# A nanobody against an octopus polysaccharide biosynthesis domain-containing protein

The nanobody covers a mixed surface on its target, a polysaccharide biosynthesis domain-containing protein from Octopus. Strands supply a largely nonpolar patch, helices present lysine, arginine and glutamate side chains, and loops add asparagines, aromatic rings and a proline. All structures and binding effects described here are computed predictions, not measurements.

Target sequence: MKCHDNADVHYSLISSLEPAYLHLSALDEEIYKHFKSSFPDLIIDVLNEDELKSESSKKKWREFCEGYKMDVEQYNFGTLLRLDSSNDYNPNNTTIVPRIQFLAIEIARNREGYNDGLRAKRVEQHKAMQL

Starting binder: QVQLVESGGGLVQPGGSLRLSCAASGSISGGLLMGWYRQAPGEQRESVASMMSRDDELYADSVKGRFTISRDNAKNTVALQMNSLKPEDTAVYYCHAEVFDHFDDDDYWGQGTQVTVSS

Modelled complex:
């Protein structure tokens, strides 16, 4: 069974439905509040991969993720994450992170509107191809 | 520690085909993303194709429909079938592996193999 953190499934959902209403896990509200308190200034529209993979960032994210060890299945499994939220999962726009980190960032992207343009972008692309 | 062994580069005419192969050896624990990057002289290195062990195949737009990545999980081998080659595909191609284990990720690179598409 594919889940919401499979790249094809995830992109299909955020580009065809209203992202603000998507649930990615049973703990979305807890994860979102924890994320905003732990990373209040993180820019998530376009992630900087070098900063994300820095030792200080990895240490902080490890501490964040460890709080879910008992509550989220596969909490630390490697999961594909888009760097620029306006683009798809092409290999130059993709990095691998722990599953909780993926959830935190994509829940926030959904709730804060960064994924809202993907559906309109696909509709415009579909109209252009009908010529 | 992981070592990558590449093969399959060479000189080919436009429209031709080549198949690159890369095997990962050593002890691999955790998730494994394998794929290919390329770099032409004076250009930035770019990811061409990659895949996770769960069949998540990613392709750069410039190669979609022409290149196919495949993986033999039993041998930790990834291959890139390159069809309909163009002079623009001329580059050094590098096998890349990212091992993701317990919040650590480590990158491993092959030595690079030259692909030249020339009439």
């Amino acid at each position: 069974m594919k889940c919401h953190d499979n790249a094809d499934v995830h992109y299909s959902l955020i580009s065809s439905l209203e992202p603000a209403y998507l649930h990615l896990s049973a703990l979305d509200e807890e994860i979102y509040k924890h994320f905003k308190s732990s990373f209040p200034d993180l820019i998530i529209d376009v992630l900087n991969e070098d900063e994300l993979k820095s030792e200080s960032s990895k240490k902080k994210w490890r501490e964040f993720c460890e709080g879910y060890k008992m509550d989220v299945e596969q909490y630390n499994f490697g999961t594909l994450l888009r760097l620029d939220s306006s683009n798809d999962y092409n290999p130059n726009n993709t990095t691998i992170v722990p599953r909780i980190q993926f959830l935190a960032i994509e829940i926030a992207r959904n709730r804060e509107g960064y994924n809202d343009g993907l559906r309109a972008k696909r509709v415009e692309q579909h109209k252009a191809m009908q010529l | 520690q992981v070592q990558l062994v590449e093969s399959g580069g060479g000189l080919v005419q436009p429209g031709g085909s080549l198949r690159l192969s890369c095997a990962a050896s050593g002890s691999i624990s955790g998730g494994l993303l394998m794929g290919w990057y390329r770099q032409a002289p004076g250009e930035q290195r770019e990811s061409v194709a990659s895949m996770m062990s769960r069949d998540d195949e990613l392709y750069a737009d410039s190669v979609k429909g022409r290149f196919t990545i495949s993986r033999d999980n039993a041998k930790n081998t990834v291959a890139l079938q390159m069809n309909s080659l163009k002079p623009e595909d001329t580059a050094v191609y590098y096998c890349h592996a990212e091992v993701f284990d317990h919040f650590d990720d480590d990158d491993y690179w092959g030595q690079g193999t030259q692909v030249t598409v020339s009439s």

Residues are numbered sequentially along each chain, not by an antibody scheme. Mutations are always in the binder.

## 1. D56T/L58F/Y59K/F100E

In CDR2, D56 rests on target L80 near D8, L58 lies against target Y89, P91 and T94, and Y59 grazes target N90 and P91. In CDR3, F100 covers target G78, I96, V97 and P98. Replacing all four gives a design that scores far below the start, with no reliable pose. Placing glutamate on the nonpolar strand patch is a plausible cause, though no mutation is isolated.

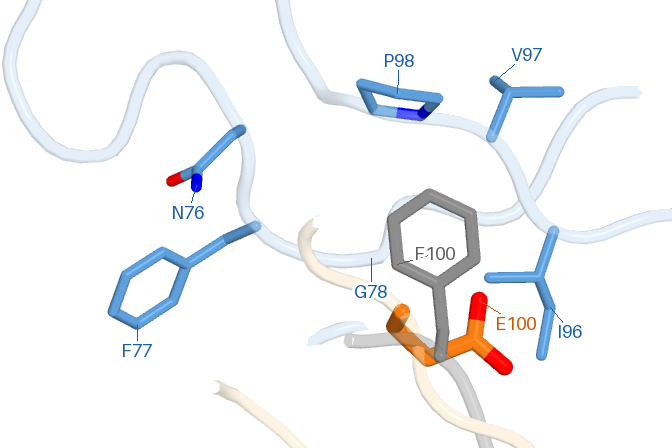
F100E beside target G78, I96, V97 and P98, with the old side chain gray, the new one orange and target residues blue. Dashes in these pictures mark polar contacts in a single prediction; a bond that most other predictions lack is treated as absent in the text.

## 2. L58I/E98I/D104G/D105E

This design alters L58, beside target P91, and three CDR3 acids: E98 pairs with target K53, D104 with target R62, and D105 with target K53 and K58. It scores far below the start. No dependable pose emerges, perhaps because several salt bridges are disturbed at once.

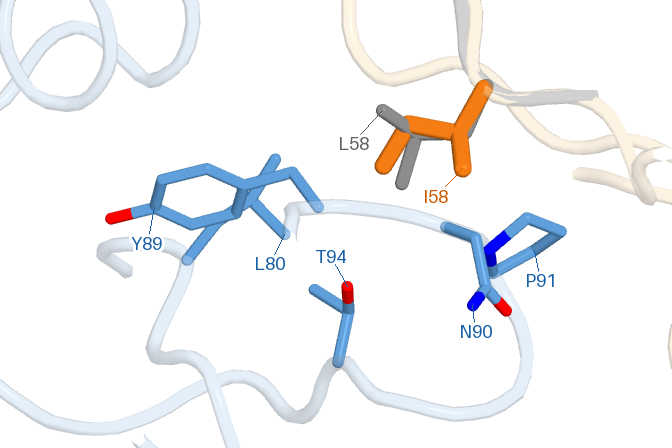
L58I laid onto the earlier pose, near target Y89, P91 and T94.

## 3. S50P/D56E/H102K/F103Q

Binder F103 nestles among target R62, C65, E66, Y75, N76 and P98. Of the others, S50 brushes target P91, D56 meets target L80, and H102 skims target R62 and N76. The result scores far below the start and cannot be placed with confidence. Lysine may repel target R62, proline may distort the backbone, or glutamine may be too polar for its site.

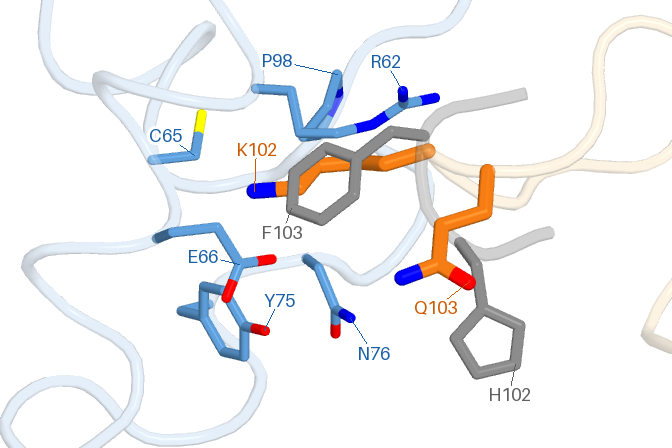
F103Q and H102K laid onto the earlier pose, near target R62, E66 and N76.

## 4. F103M

Here only the ring lying between target R62, E66 and P98 is replaced. The design scores about level with the start, which remains the best design so far. Methionine keeps target R62 and P98 and adds W61 while giving up the other contacts, suggesting that a flexible nonpolar chain can stand in for the ring.

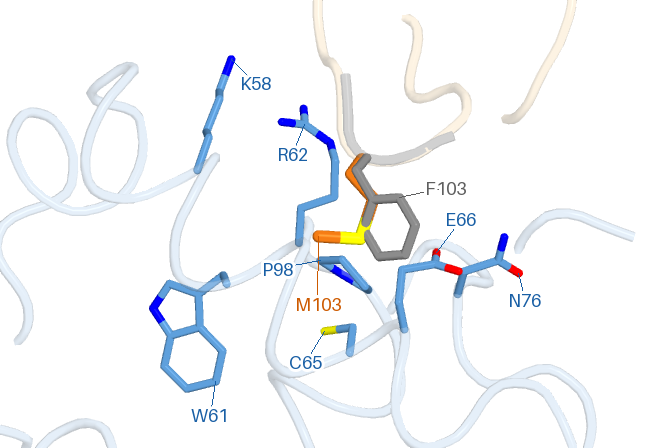
F103M among target W61, R62 and P98.

## 5. M52Q/D56Q/F103Y/D104Q

Binder M52 sits on target L80 and I96, D56 on target L80, and F103 against the helix bearing target R62, with which D104 pairs. This combination scores far below the start. Without a trustworthy pose the cause is uncertain, but making position 52 polar while removing a salt bridge could be costly.

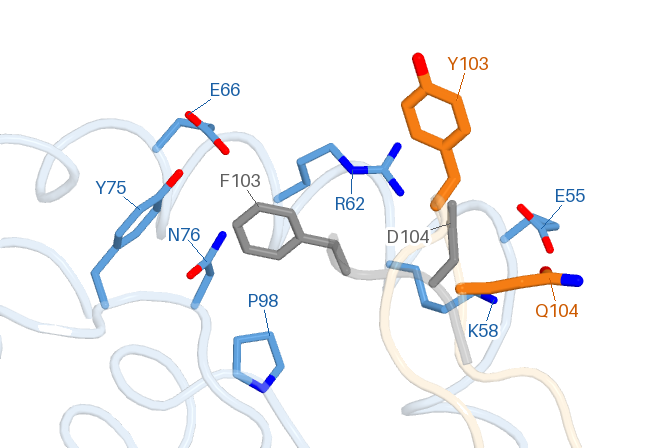
F103Y and D104Q laid onto the earlier pose, near target K58, R62 and E66.

## 6. S50Y/Y59F/F100Y/F103Y

Binder S50 and Y59 lightly touch target P91, while F100 covers the strand patch and F103 leans on the helix. The mutant scores below the start. Y50 now rests on target P91 and F59 remains peripheral. Y100 hydrogen-bonds to the backbone of target N76, and Y103 to target E66. However, position 100 loses target V97 and P98, and binder E98 loses target K53 and I96. These losses may outweigh the new bonds.

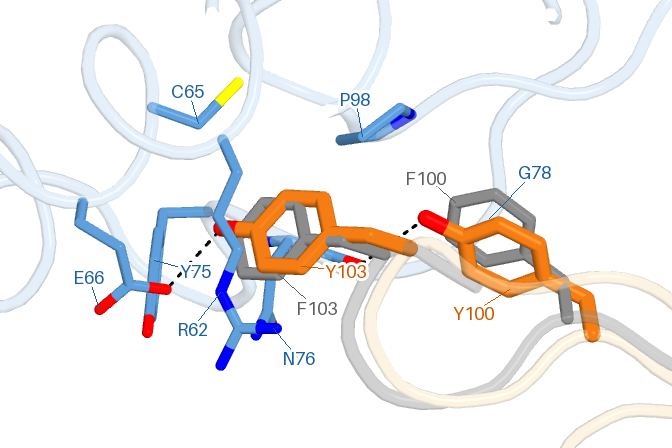
F103Y and F100Y near target E66, N76, G78 and P98.

## 7. D56Q

Binder D56 lies on target L80, with its negative charge close to that of target D8. With glutamine there, the design scores above the start and becomes the best design so far. Q56 keeps target L80, reaches N6 and hydrogen-bonds to the backbone of A7. Elsewhere, binder D55 meets target K2, and binder D61 approaches the like-charged target D88.

Trading a repulsion for a hydrogen bond probably explains the gain. Design 5 also contained this mutation, so its companions there likely caused that drop.

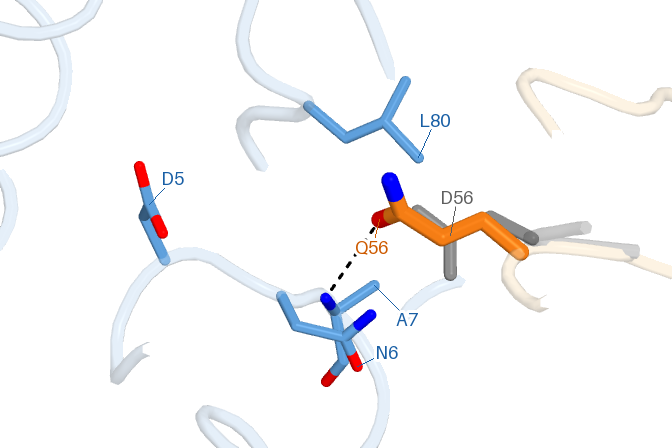
D56Q beside target N6, A7 and L80.

## 8. H102D/F103Y

With Q56 in place, H102 only grazes target N76, and F103 retains its original contacts around target R62. The pair of mutations scores above design 7, and both are carried forward. D102 forms a salt bridge and a backbone hydrogen bond with target R62, while Y103 hydrogen-bonds to target E66. Binder D55 leaves target K2. Better polar pairing with the helix is the likely reason, though the credit cannot be divided.

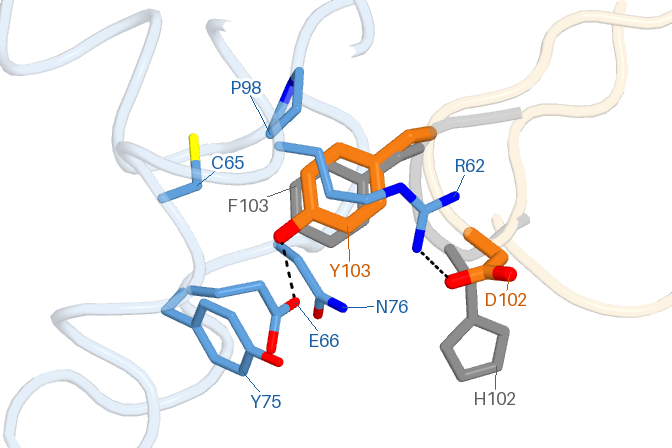
F103Y and H102D against target R62, E66 and N76.

## 9. Y103L

Binder Y103 contacts target R62, C65, N76 and P98 and donates or accepts a hydrogen bond at target E66. Leucine scores below design 8. It retains only target R62 and P98, although binder D104 regains a salt bridge to R62. Methionine also made fewer contacts in design 4 without penalty, so the lost hydrogen bond or leucine's branched shape may matter more than coverage alone.

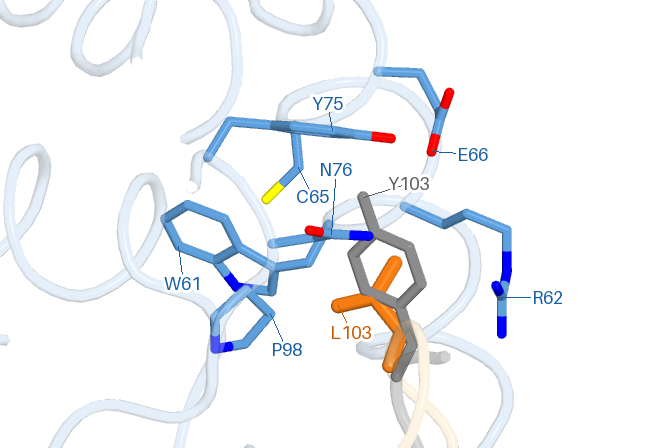
Y103L near target R62, E66 and P98.

## 10. V99I

V99 belongs to CDR3 but has no lasting contact with the target. The design scores about the same as design 8, and valine stays. Isoleucine makes no steady contact either, so its extra carbon presumably adds nothing to the interface.

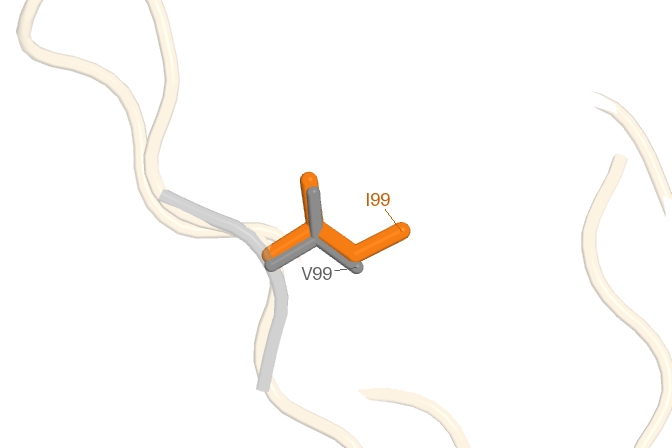
V99I, with no target residue near enough to draw.

## 11. E57T

E57 lies between two contacting CDR2 residues without steadily touching the target itself. Threonine scores on a par with design 8 and is not kept. It too stays clear of the target, suggesting that the charge here matters little.

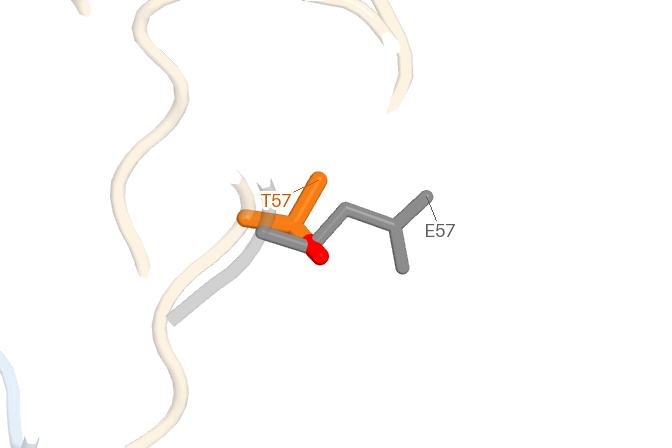
E57T, with no target residue within drawing range.

## 12. G31L/R54D/E98I/Y103M

G31 in CDR1 has no steady partner, and R54 in CDR2 brushes target D5 and Q74. E98 by now touches only target I96, while Y103 holds its bond to target E66. Scoring above design 8, this becomes the best design so far, with all four mutations retained.

L31 and D54 make no stable contact, I98 sits on target I96, and M103 lies against target R62, C65, N76 and P98. Binder L32 settles onto target G78 and I96, while binder Q56 loses target L80 and binder K64 loses its salt bridge to target D88. Fuller nonpolar coverage of the strand patch may be responsible, but no single mutation can be credited.

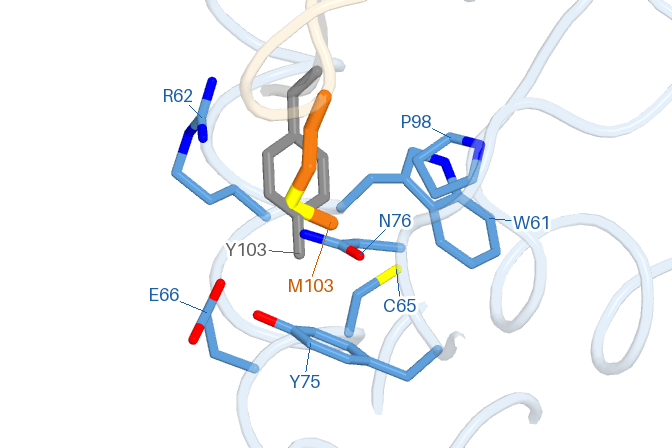
Y103M among target R62, C65, N76 and P98.

## 13. S50W/L58M

Binder S50 just reaches target P91, and L58 now rests on target L80, P91 and T94. The double mutant scores below design 12. W50 contacts target L80 and P91, and M58 spreads over target Y89, N90, P91 and T94. Binder D61 moves away from target D88, but binder L32 also leaves the strand patch. Added bulk by the loop may shift the nanobody at the expense of that packing.

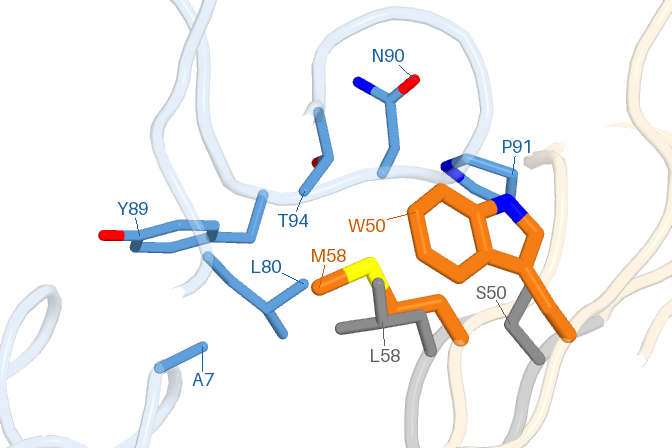
L58M and S50W beside target L80, Y89, P91 and T94.

## 14. F100Q/D102W/D104G/D105T

Binder F100 covers the strand patch, D102 pairs with target R62, D104 with target K58, and D105 with target K53 and K58. Changing them together scores far below design 12 and leaves no credible pose. The likely reason is that CDR3 loses a nonpolar anchor and its salt bridges simultaneously.

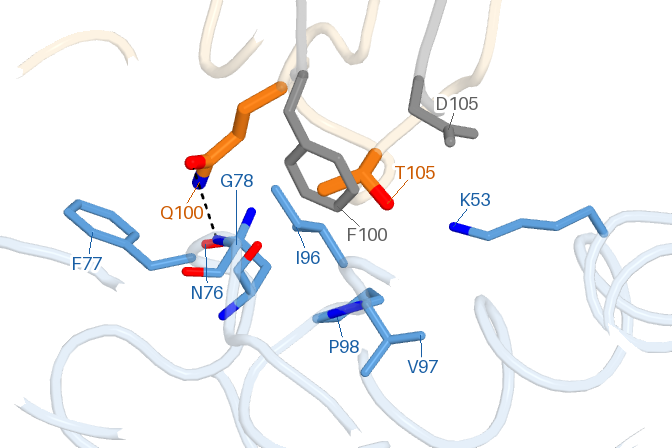
F100Q and D105T near target K53, G78, I96 and P98.

## 15. S50G/F100L

Binder S50 is at the fringe of target P91, whereas F100 lies across target G78, I96, V97 and P98. Against design 12, this one scores far below. G50 has no steady contact, and L100 merely skims target M1, G78 and I96.

The changes spread: binder L32, L58 and M103 lose target G78, T94 and C65, respectively, and binder D104 nears the like-charged target E55. Binder M52 gains target I96 and M103 gains target W61. Leucine probably cannot fill the ring's place, although glycine may also loosen CDR2.

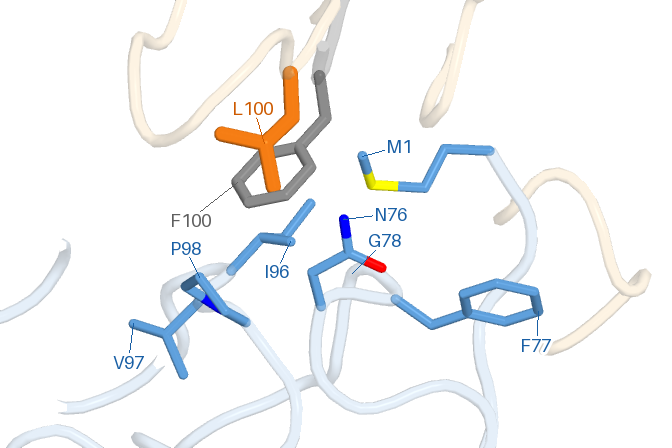
F100L near target M1, G78, I96 and P98.

## What the target wants

Design 12 is the best overall. It carries G31L/R54D/D56Q/E98I/H102D/F103M, scores far above the start and has a confidently predicted interface.

Final binder: QVQLVESGGGLVQPGGSLRLSCAASGSISGLLLMGWYRQAPGEQRESVASMMSDDQELYADSVKGRFTISRDNAKNTVALQMNSLKPEDTAVYYCHAIVFDDMDDDDYWGQGTQVTVSS

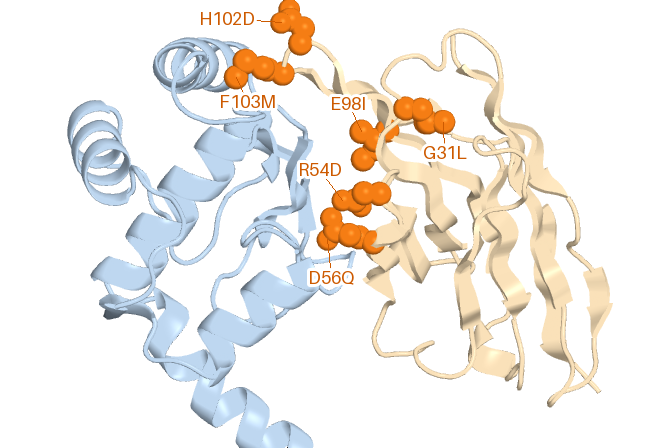
The final complex, with the target pale blue, the binder pale orange and side chains that differ from the start as orange spheres.

The predictions favor a nonpolar center, with binder F100 over target G78, I96, V97 and P98, and binder L32, L33 and I98 gathered around target I96. Binder M52 and L58 extend this cover to target L80, while framework S47 rests on target P91 and makes a backbone hydrogen bond with N92.

Around that center, they favor acids at binder positions 102, 104 and 105, facing target R62, K58 and K53, and neutral glutamine at position 56, by target N6 and A7. Position 103 accepts methionine, phenylalanine or tyrosine.

They disfavor aspartate at 56 and leucine at 103. Every design that replaces F100 or S50, or removes several CDR3 acids, also scores lower, although those changes are only seen in combination with others.